# Nanobody variants against a cytidyltransferase-like domain

The target is a cytidyltransferase-like domain-containing protein from Alphaproteobacteria.

Target sequence: MDNLVLVSGGFDPLHSGHIALINEAAKHGEVIVLLNSDNWLRNKKGKEFLSFKERKIIMNSIKKVIDVIGFDDTDKTCIDGIKKTIKKYPDRVIKFANGGDRNNNTTPEVTFCLKNNVENLWGIGGDFKMNSSSWILENWTKIKGKVS

Starting nanobody, numbered sequentially rather than by an antibody scheme: QVQLQESGGGLVQAGGSLRLSCAASGRTSSILASGWFRKAPGKEREFVAAIDQASGKIYYADSVKGRFAFSRDNAKNTVYLQMNSLKPEDTAVYYCVAMMPDPSSGNPFDFDDYWGQGTQVTVSS

Backbone model:
Amino acid sequence: MDNLVLVSGGFDPLHSGHIALINEAAKHGEVIVLLNSDNWLRNKKGKEFLSFKERKIIMNSIKKVIDVIGFDDTDKTCIDGIKKTIKKYPDRVIKFANGGDRNNNTTPEVTFCLKNNVENLWGIGGDFKMNSSSWILENWTKIKGKVS
Amino acid sequence: QVQLQESGGGLVQAGGSLRLSCAASGRTSSILASGWFRKAPGKEREFVAAIDQASGKIYYADSVKGRFAFSRDNAKNTVYLQMNSLKPEDTAVYYCVAMMPDPSSGNPFDFDDYWGQGTQVTVSS
Repeated sequence: MDNLVLVSGGFDPLHSGHIALINEAAKHGEVIVLLNSDNWLRNKKGKEFLSFKERKIIMNSIKKVIDVIGFDDTDKTCIDGIKKTIKKYPDRVIKFANGGDRNNNTTPEVTFCLKNNVENLWGIGGDFKMNSSSWILENWTKIKGKVS
Repeated sequence: QVQLQESGGGLVQAGGSLRLSCAASGRTSSILASGWFRKAPGKEREFVAAIDQASGKIYYADSVKGRFAFSRDNAKNTVYLQMNSLKPEDTAVYYCVAMMPDPSSGNPFDFDDYWGQGTQVTVSS
């Protein structure tokens, strides 16, 4: 019996921290990535580093990831992605991964999951420390944004 | 959420110096990194310098290394960019940027960049 574990995000650009997060999620079942749109990334950081098409190909190449689902994130949530997963895998137990420091955080996704029998997993990536993480700033040093 | 206010821009002759400041207010304890980007007419926005808030490690673009110096005052929630040996090519609007966690995301690697309004630096020949 294989649970499904949903991990949402932009994954742009992919780095070893993302791989560690996916491997941690994979301890709880087969990982499905809910992949955010280019527009969502533009709103967060001005310009995506890689297009949705490129990011989807890359994420599908990760050994632990069994599916990558794009979704409508105009409401700034991944609820549409969770809905699409439920529809696509109606006979599977689905769990939603929440970041490490959100033990009892209430977001629209958490509320949606409670109402729809999707278990919220807590602490996914929470033990992962960022205290010597140069990959965040390497992304900044290499990003060239366009200002119109 | 943070608010960033740049100051210290202006007109200077080539070879001169300016010091930019960026004061942060709001949820400043959540800042993961602070930095400077610049936008010149007809060019893409480019990275200038940044600091990792936790480690204190400072990064510079190659084009400014040795001429620009980044510093911070944690008590004032302010970062500085000392710009020496300025060249006409340094003419740009300089933006302060703060990287913060996205509190609405379950993914700890989804970050938001917050930008100041920019300050103009003009280097005359």

All structures and outcomes here are computed predictions, untested by experiment.

## P103W and S105W

The starting nanobody is the first baseline. In its CDR3, P103 grazes target N105, and S105 has no consistent partner. With tryptophan at both positions, the variant is predicted to bind far more weakly. The model cannot place it reliably, perhaps because two large rings overcrowd this part of the loop.

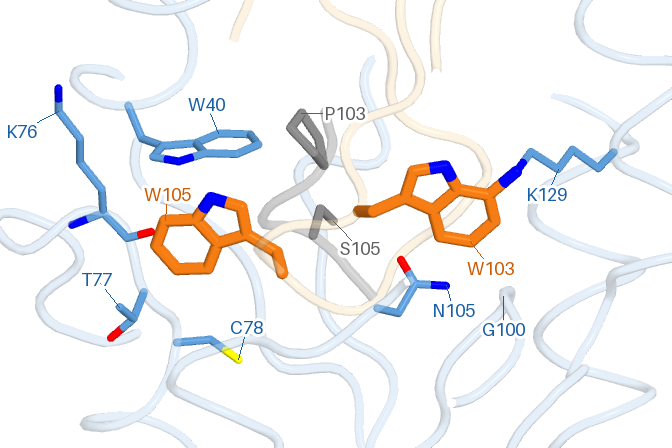
P103W and S105W near target W40, K76 and N105, with old side chains gray, new ones orange and target residues blue. In every panel, a dashed line is a polar contact in that particular model; the text goes by what most predictions agree on, which may be fewer bonds.

## F109G and D113N

In CDR3, F109 rests against target H15, G17, H18, L21, F128 and W135. D113 hydrogen-bonds to target W140 and, through its backbone, to K44. The pair is computed to be strongly unfavorable, and no dependable arrangement emerges. Removing such a well-surrounded ring is a plausible cause, though the lost charge at 113 may also matter.

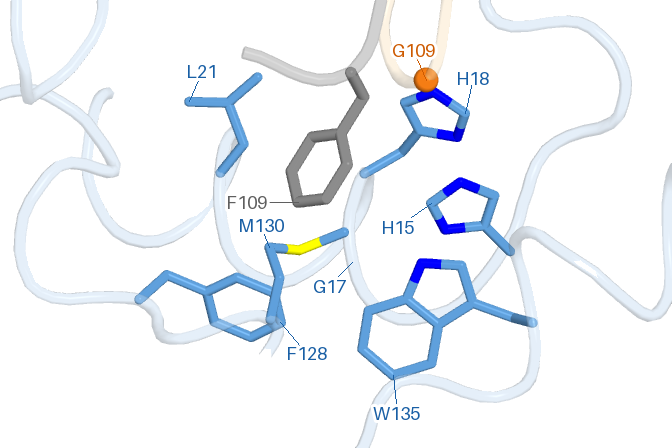
F109G, laid onto the baseline pose, with target H15, H18, F128 and W135.

## S104T and N107T

CDR3 residue S104 brushes target T107 and E109, while N107 hydrogen-bonds to the backbone of target S8. The double threonine variant comes out far behind in the prediction, with its position uncertain. Threonine branches close to the main chain and may lack the reach of asparagine at 107.

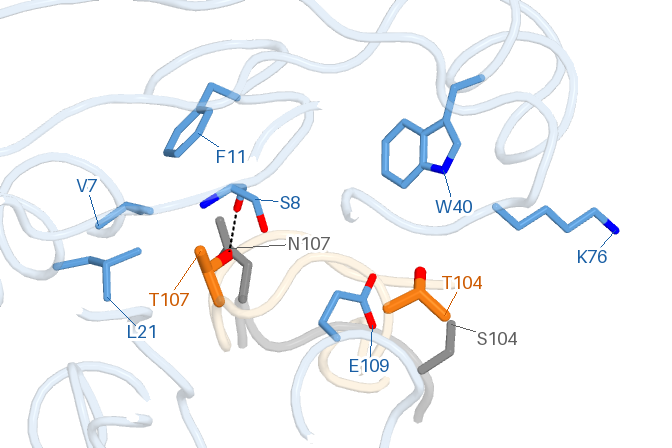
S104T and N107T near target S8, F11, K76 and E109.

## S34R and F109S

S34 in CDR1 makes only marginal contact with target W140, whereas F109 sits among the target's H15, H18, F128 and W135. These mutations are predicted to diminish binding. The complex is too uncertain to read contacts from, but a small polar serine seems a poor substitute for a ring in aromatic surroundings.

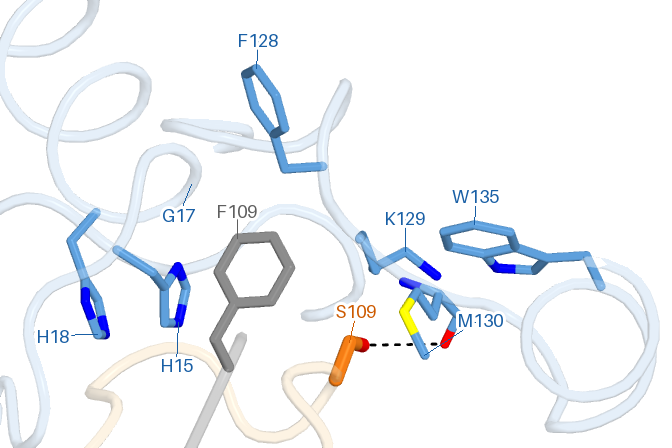
F109S with target H15, H18, F128 and W135.

## G35R and V97A

Both positions face target W140: G35 in CDR1 just reaches it, and V97 in CDR3 lies against it. The variant badly underperforms in silico and has no well-defined placement. Arginine may crowd the tryptophan, while alanine offers it less nonpolar surface.

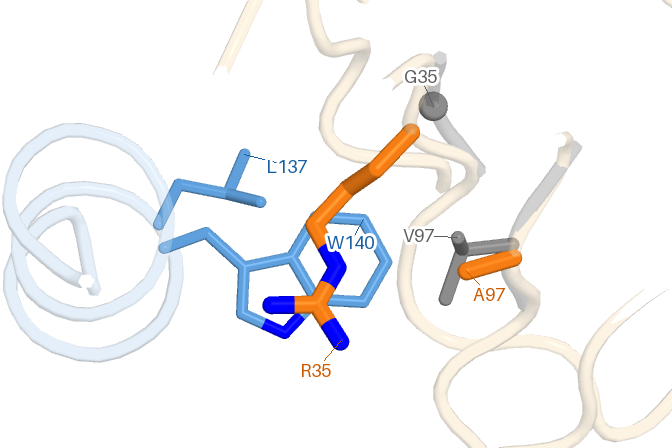
G35R and V97A, laid onto the baseline pose, beside target L137 and W140.

## Y59R and S104R

Y59 in CDR2 leans on target L137, and S104 lightly touches target T107 and E109. Introducing two arginines is predicted to diminish binding sharply. No reliable complex results; one possibility is that L137 is better served by an aromatic face than by a flexible, charged chain.

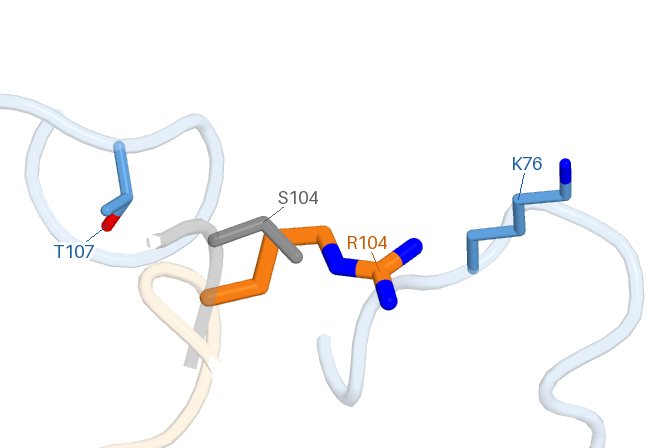
S104R near target K76 and T107.

## D52E and D102G

D52 in CDR2 contacts target L137, and D102 in CDR3 forms a salt bridge with target K44. The prediction puts this variant far behind, without settling on a pose. Glycine cannot pair with the lysine and may loosen the loop, while glutamate keeps a charge beside a nonpolar residue.

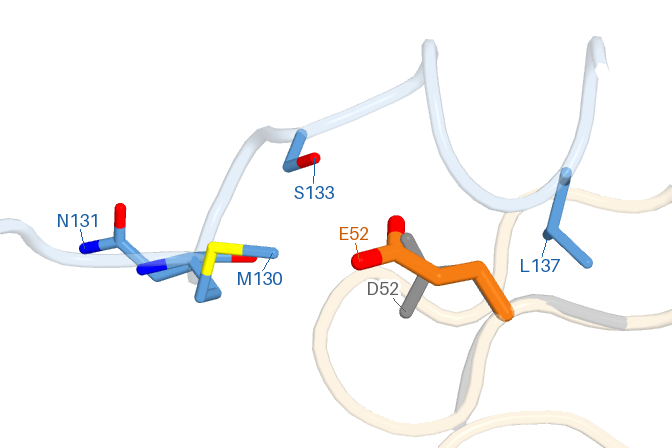
D52E, laid onto the baseline pose, near target S133 and L137.

## S34L and G35Y

These small CDR1 neighbors each skim target W140. Enlarging both is computed to be highly unfavorable, and the nanobody's position becomes unclear. As with G35R, there may be too little room for a large side chain at 35.

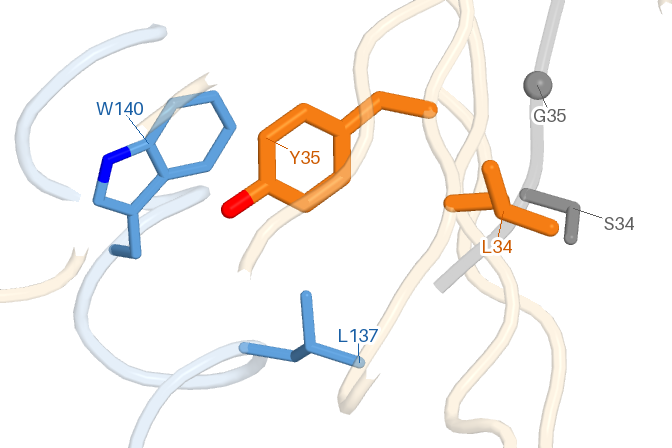
S34L and G35Y beside target L137 and W140.

## D52N and S105L

D52 lies against target L137, while S105 has no regular contact with the target. This variant is predicted to bind much more weakly. Without a trustworthy structure the cause is open, although both bulky replacements for S105 have now appeared in poor variants.

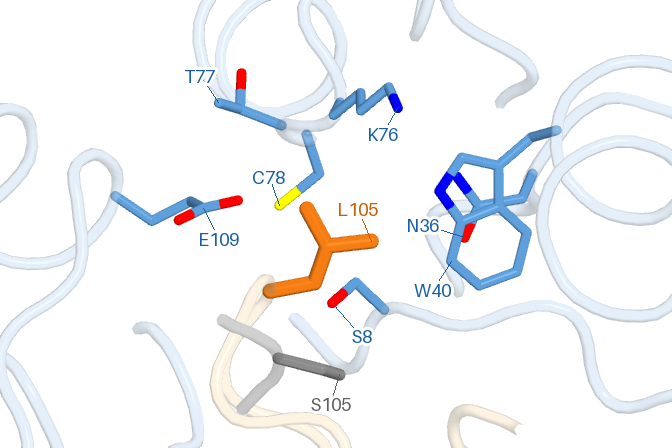
S105L near target S8, W40, K76 and C78.

## M99R and G106S

In CDR3, M99 contacts target I136 and W140, and G106 makes a backbone hydrogen bond with target G99. Together the mutations are predicted to boost binding, and the variant becomes the baseline.

The nanobody shifts on the target. R99 stays against W140 and adds hydrogen bonds to target N139 and the I136 backbone. S106 settles against the target's V7, S8 and A97, pairing backbones with S8 and hydrogen-bonding further to S8 and A97. The shift costs binder A33 and D52 their contacts with L137, and D113 its backbone bond to K44.

Arginine seems suited to covering the tryptophan while donating bonds beyond it, and serine to fastening the loop along the target's strands. Their separate shares are unknown.

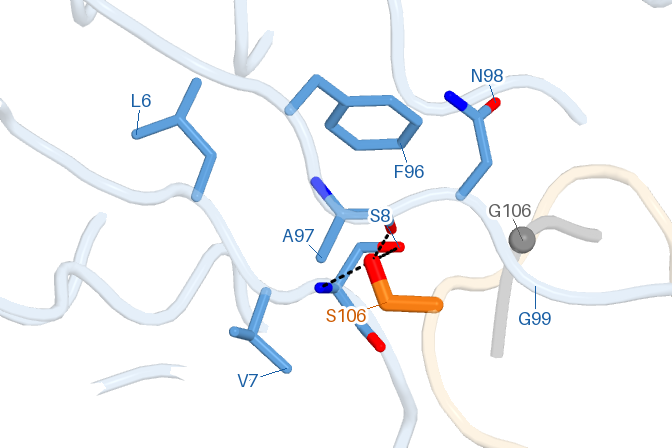
G106S beside target V7, S8, A97 and G99.

## S34Y and S104A

In the new baseline, S34 still only grazes target W140, but S104 hydrogen-bonds to target E109. The variant underperforms in silico. Y34 makes no more contact than serine did, and A104 merely brushes target K76. The missing hydroxyl at 104 probably costs a bond for which the tyrosine offers no compensation.

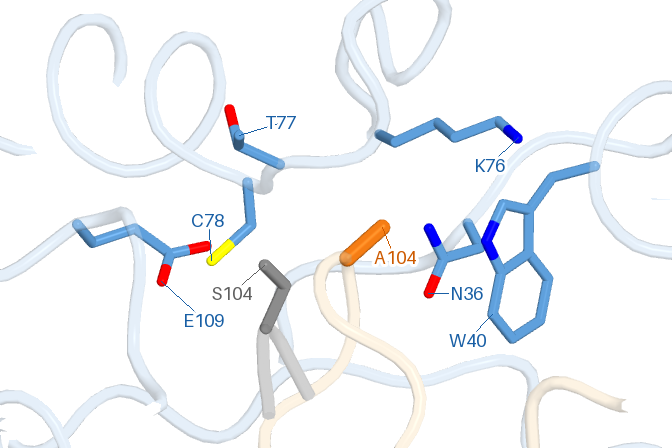
S104A near target K76 and E109.

## D52L and N107D

D52 now hydrogen-bonds to target S133. N107 pairs backbones with target S8, hydrogen-bonds to H18 and touches L21. This variant comes out ahead in the prediction and takes over as the baseline, retaining M99R and G106S.

L52 lies against target I136 and L137, a nonpolar helix surface that plausibly suits leucine better than the aspartate, glutamate or asparagine seen here earlier. D107 keeps the S8 and H18 bonds, and adds contact with target F11 and a bond to its backbone. A carboxylate is a good acceptor for backbone NH groups, which may explain the fit. Binder P103 also gains target T107, while P108 loses L21 and F109 loses M130. Either mutation could account for the improvement.

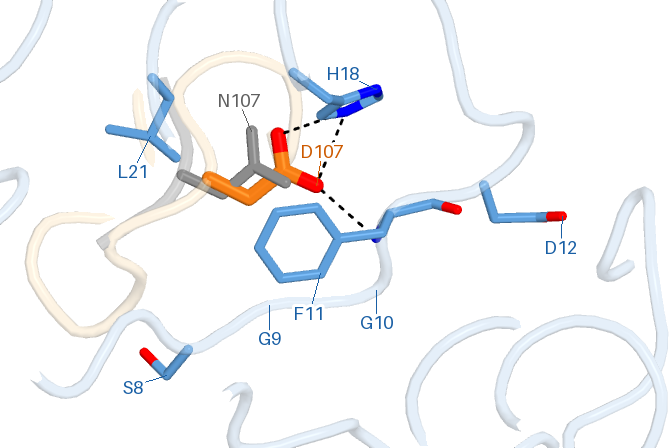
N107D with target S8, G10, F11 and H18.

## A50V and S106Y

A50 in CDR2 touches target L137 and W140, and S106 makes its cluster of hydrogen bonds with target S8 and A97. The larger side chains are computed to be unfavorable.

V50 keeps the same partners. Y106 retains the backbone pairing with S8 and reaches target L21, A25 and I124, bonding to the L21 backbone, but gives up serine's other hydrogen bonds. Binder R99, P108 and F109 also lose some packing. The ring's wider reach apparently does not make up for serine's close polar fit.

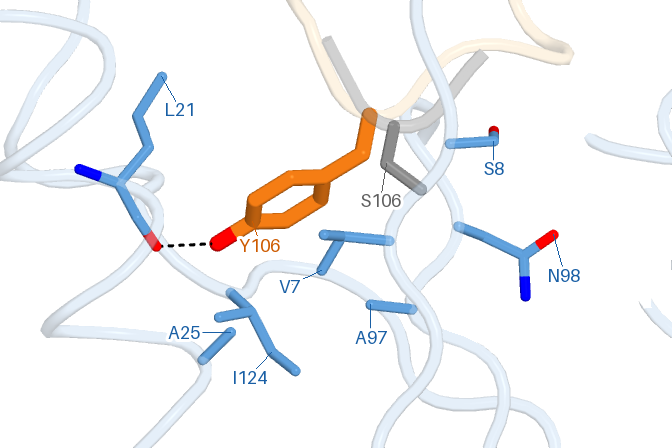
S106Y among target V7, L21, A25, A97 and I124.

## D107N and F109G

D107 bonds to target S8, F11 and H18, and F109 rests against target H15, G17, H18 and W135. Reverting the first and removing the second's side chain is predicted to diminish binding greatly. N107 holds S8 and H18 but loses F11, and G109 has only faint contacts. Binder F111 gains target W135, yet the space left by the ring probably remains costly.

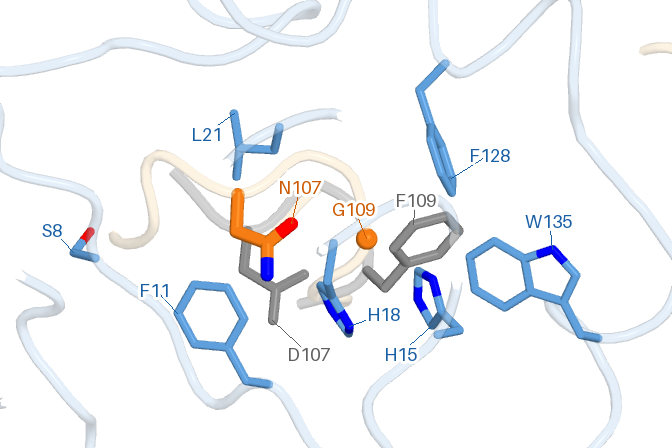
D107N and F109G with target F11, H15, H18 and W135.

## S104P and D107S

S104 hydrogen-bonds to target E109, and D107 links target S8, F11 and H18. In silico, this variant underperforms by a wide margin. P104 skims several residues without bonding to E109, and S107 keeps only the backbone pairing with S8. Proline has no hydrogen-bond donor and serine is probably too short at 107, so both changes may weaken the loop's polar anchoring.

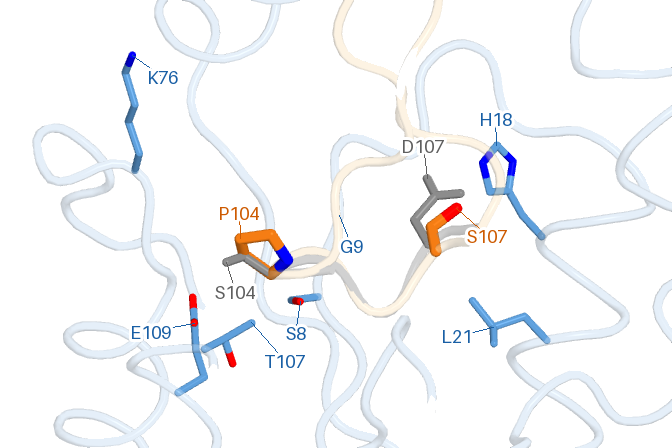
S104P and D107S near target S8, H18, K76 and E109.

## F109G and F111Y

F109 contacts target H15, G17, H18 and W135, while nearby F111 touches target I136. The variant is predicted to bind far more weakly. Y111 keeps I136, adds W135 and makes a backbone bond to target K44, and G109 makes one to target K45. Neither replaces the contacts around the histidines. Every variant lacking F109 has fallen behind, which suggests the ring matters, although it is never mutated alone.

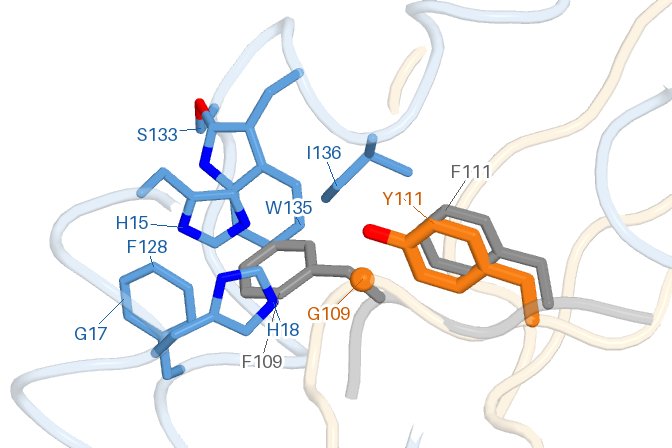
F109G and F111Y with target H15, H18, W135 and I136.

## R99L and D110M

R99 lies against target I136 and W140, hydrogen-bonding to N139 and the backbones of I136 and E138. D110 in CDR3 bonds to the target G10 backbone and touches W40. Making both nonpolar is computed to be very unfavorable.

L99 still contacts I136 and W140, and M110 contacts W40 and K44, but those hydrogen bonds are gone. Binder F47 also loses W140, while A50 and L52 lose L137. Nonpolar contact alone seems insufficient at one or both positions.

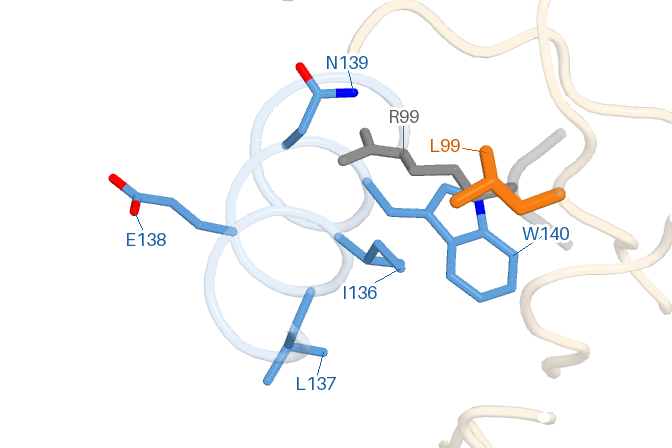
R99L beside target I136, E138, N139 and W140.

## S55R and F111L

S55 in CDR2 makes a backbone hydrogen bond to target S132, and F111 touches target I136. Predicted binding is essentially unchanged, so the baseline stays. R55 bonds to the target N131 backbone instead, and L111 contacts W135 in place of I136. Each appears to trade one interaction for a similar one.

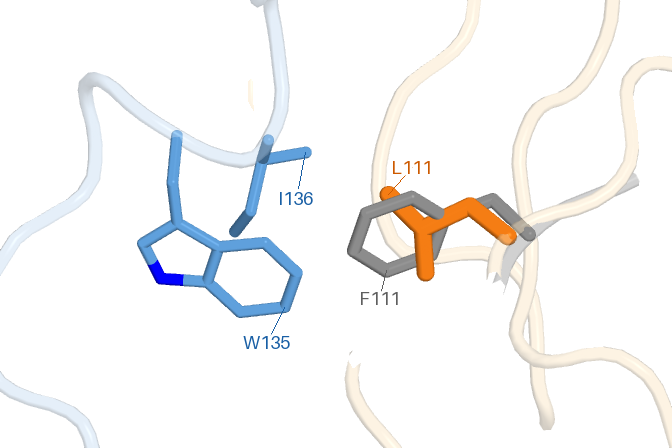
F111L beside target W135 and I136.

## The resulting design

The best design carries D52L, M99R, G106S and N107D. It far outperforms the starting nanobody in silico, and the model has moderate confidence in its interface.

Final sequence: QVQLQESGGGLVQAGGSLRLSCAASGRTSSILASGWFRKAPGKEREFVAAILQASGKIYYADSVKGRFAFSRDNAKNTVYLQMNSLKPEDTAVYYCVARMPDPSSSDPFDFDDYWGQGTQVTVSS

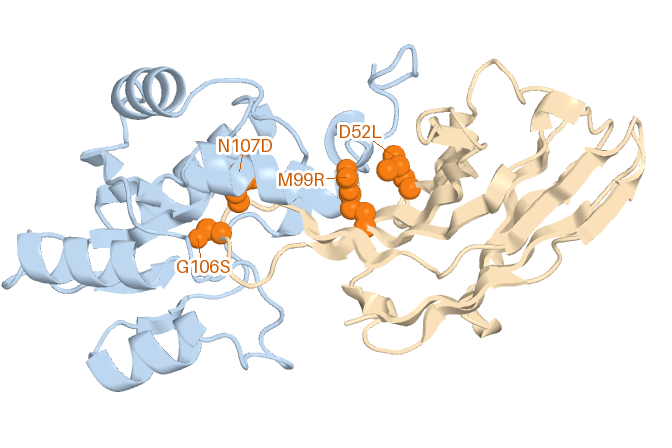
The final complex, with the target pale blue, the nanobody pale orange and side chains that differ from the start as orange spheres.

## What the predictions favor for this target

Because all mutations come in pairs, preferences at single positions are inferences.

Along the target's S8 strand and the following loop, the predictions favor compact polar side chains in CDR3: serine at 106 for S8 and A97, aspartate at 107 for F11 and H18, and aspartate at 110 for the G10 backbone. Binder S104 supplies a hydroxyl to target E109, and D102 and D112 pair with target K44. At 109, phenylalanine is favored against target H15, G17, H18 and W135.

Target I136, L137 and W140 form a largely nonpolar patch, covered by binder A33, F37, F47, A50, L52, Y59 and V97. Leucine is favored at 52, and arginine at 99, where it combines contact with W140 and hydrogen bonds to the target's main chain. Positions 55 and 111 appear more tolerant.

The predictions argue against shrinking F109, removing the hydrogen-bonding groups at 99, 104, 107 or 110, and adding bulk at 34, 35, 105 or 106. A position with little target contact does not necessarily have room for a larger side chain.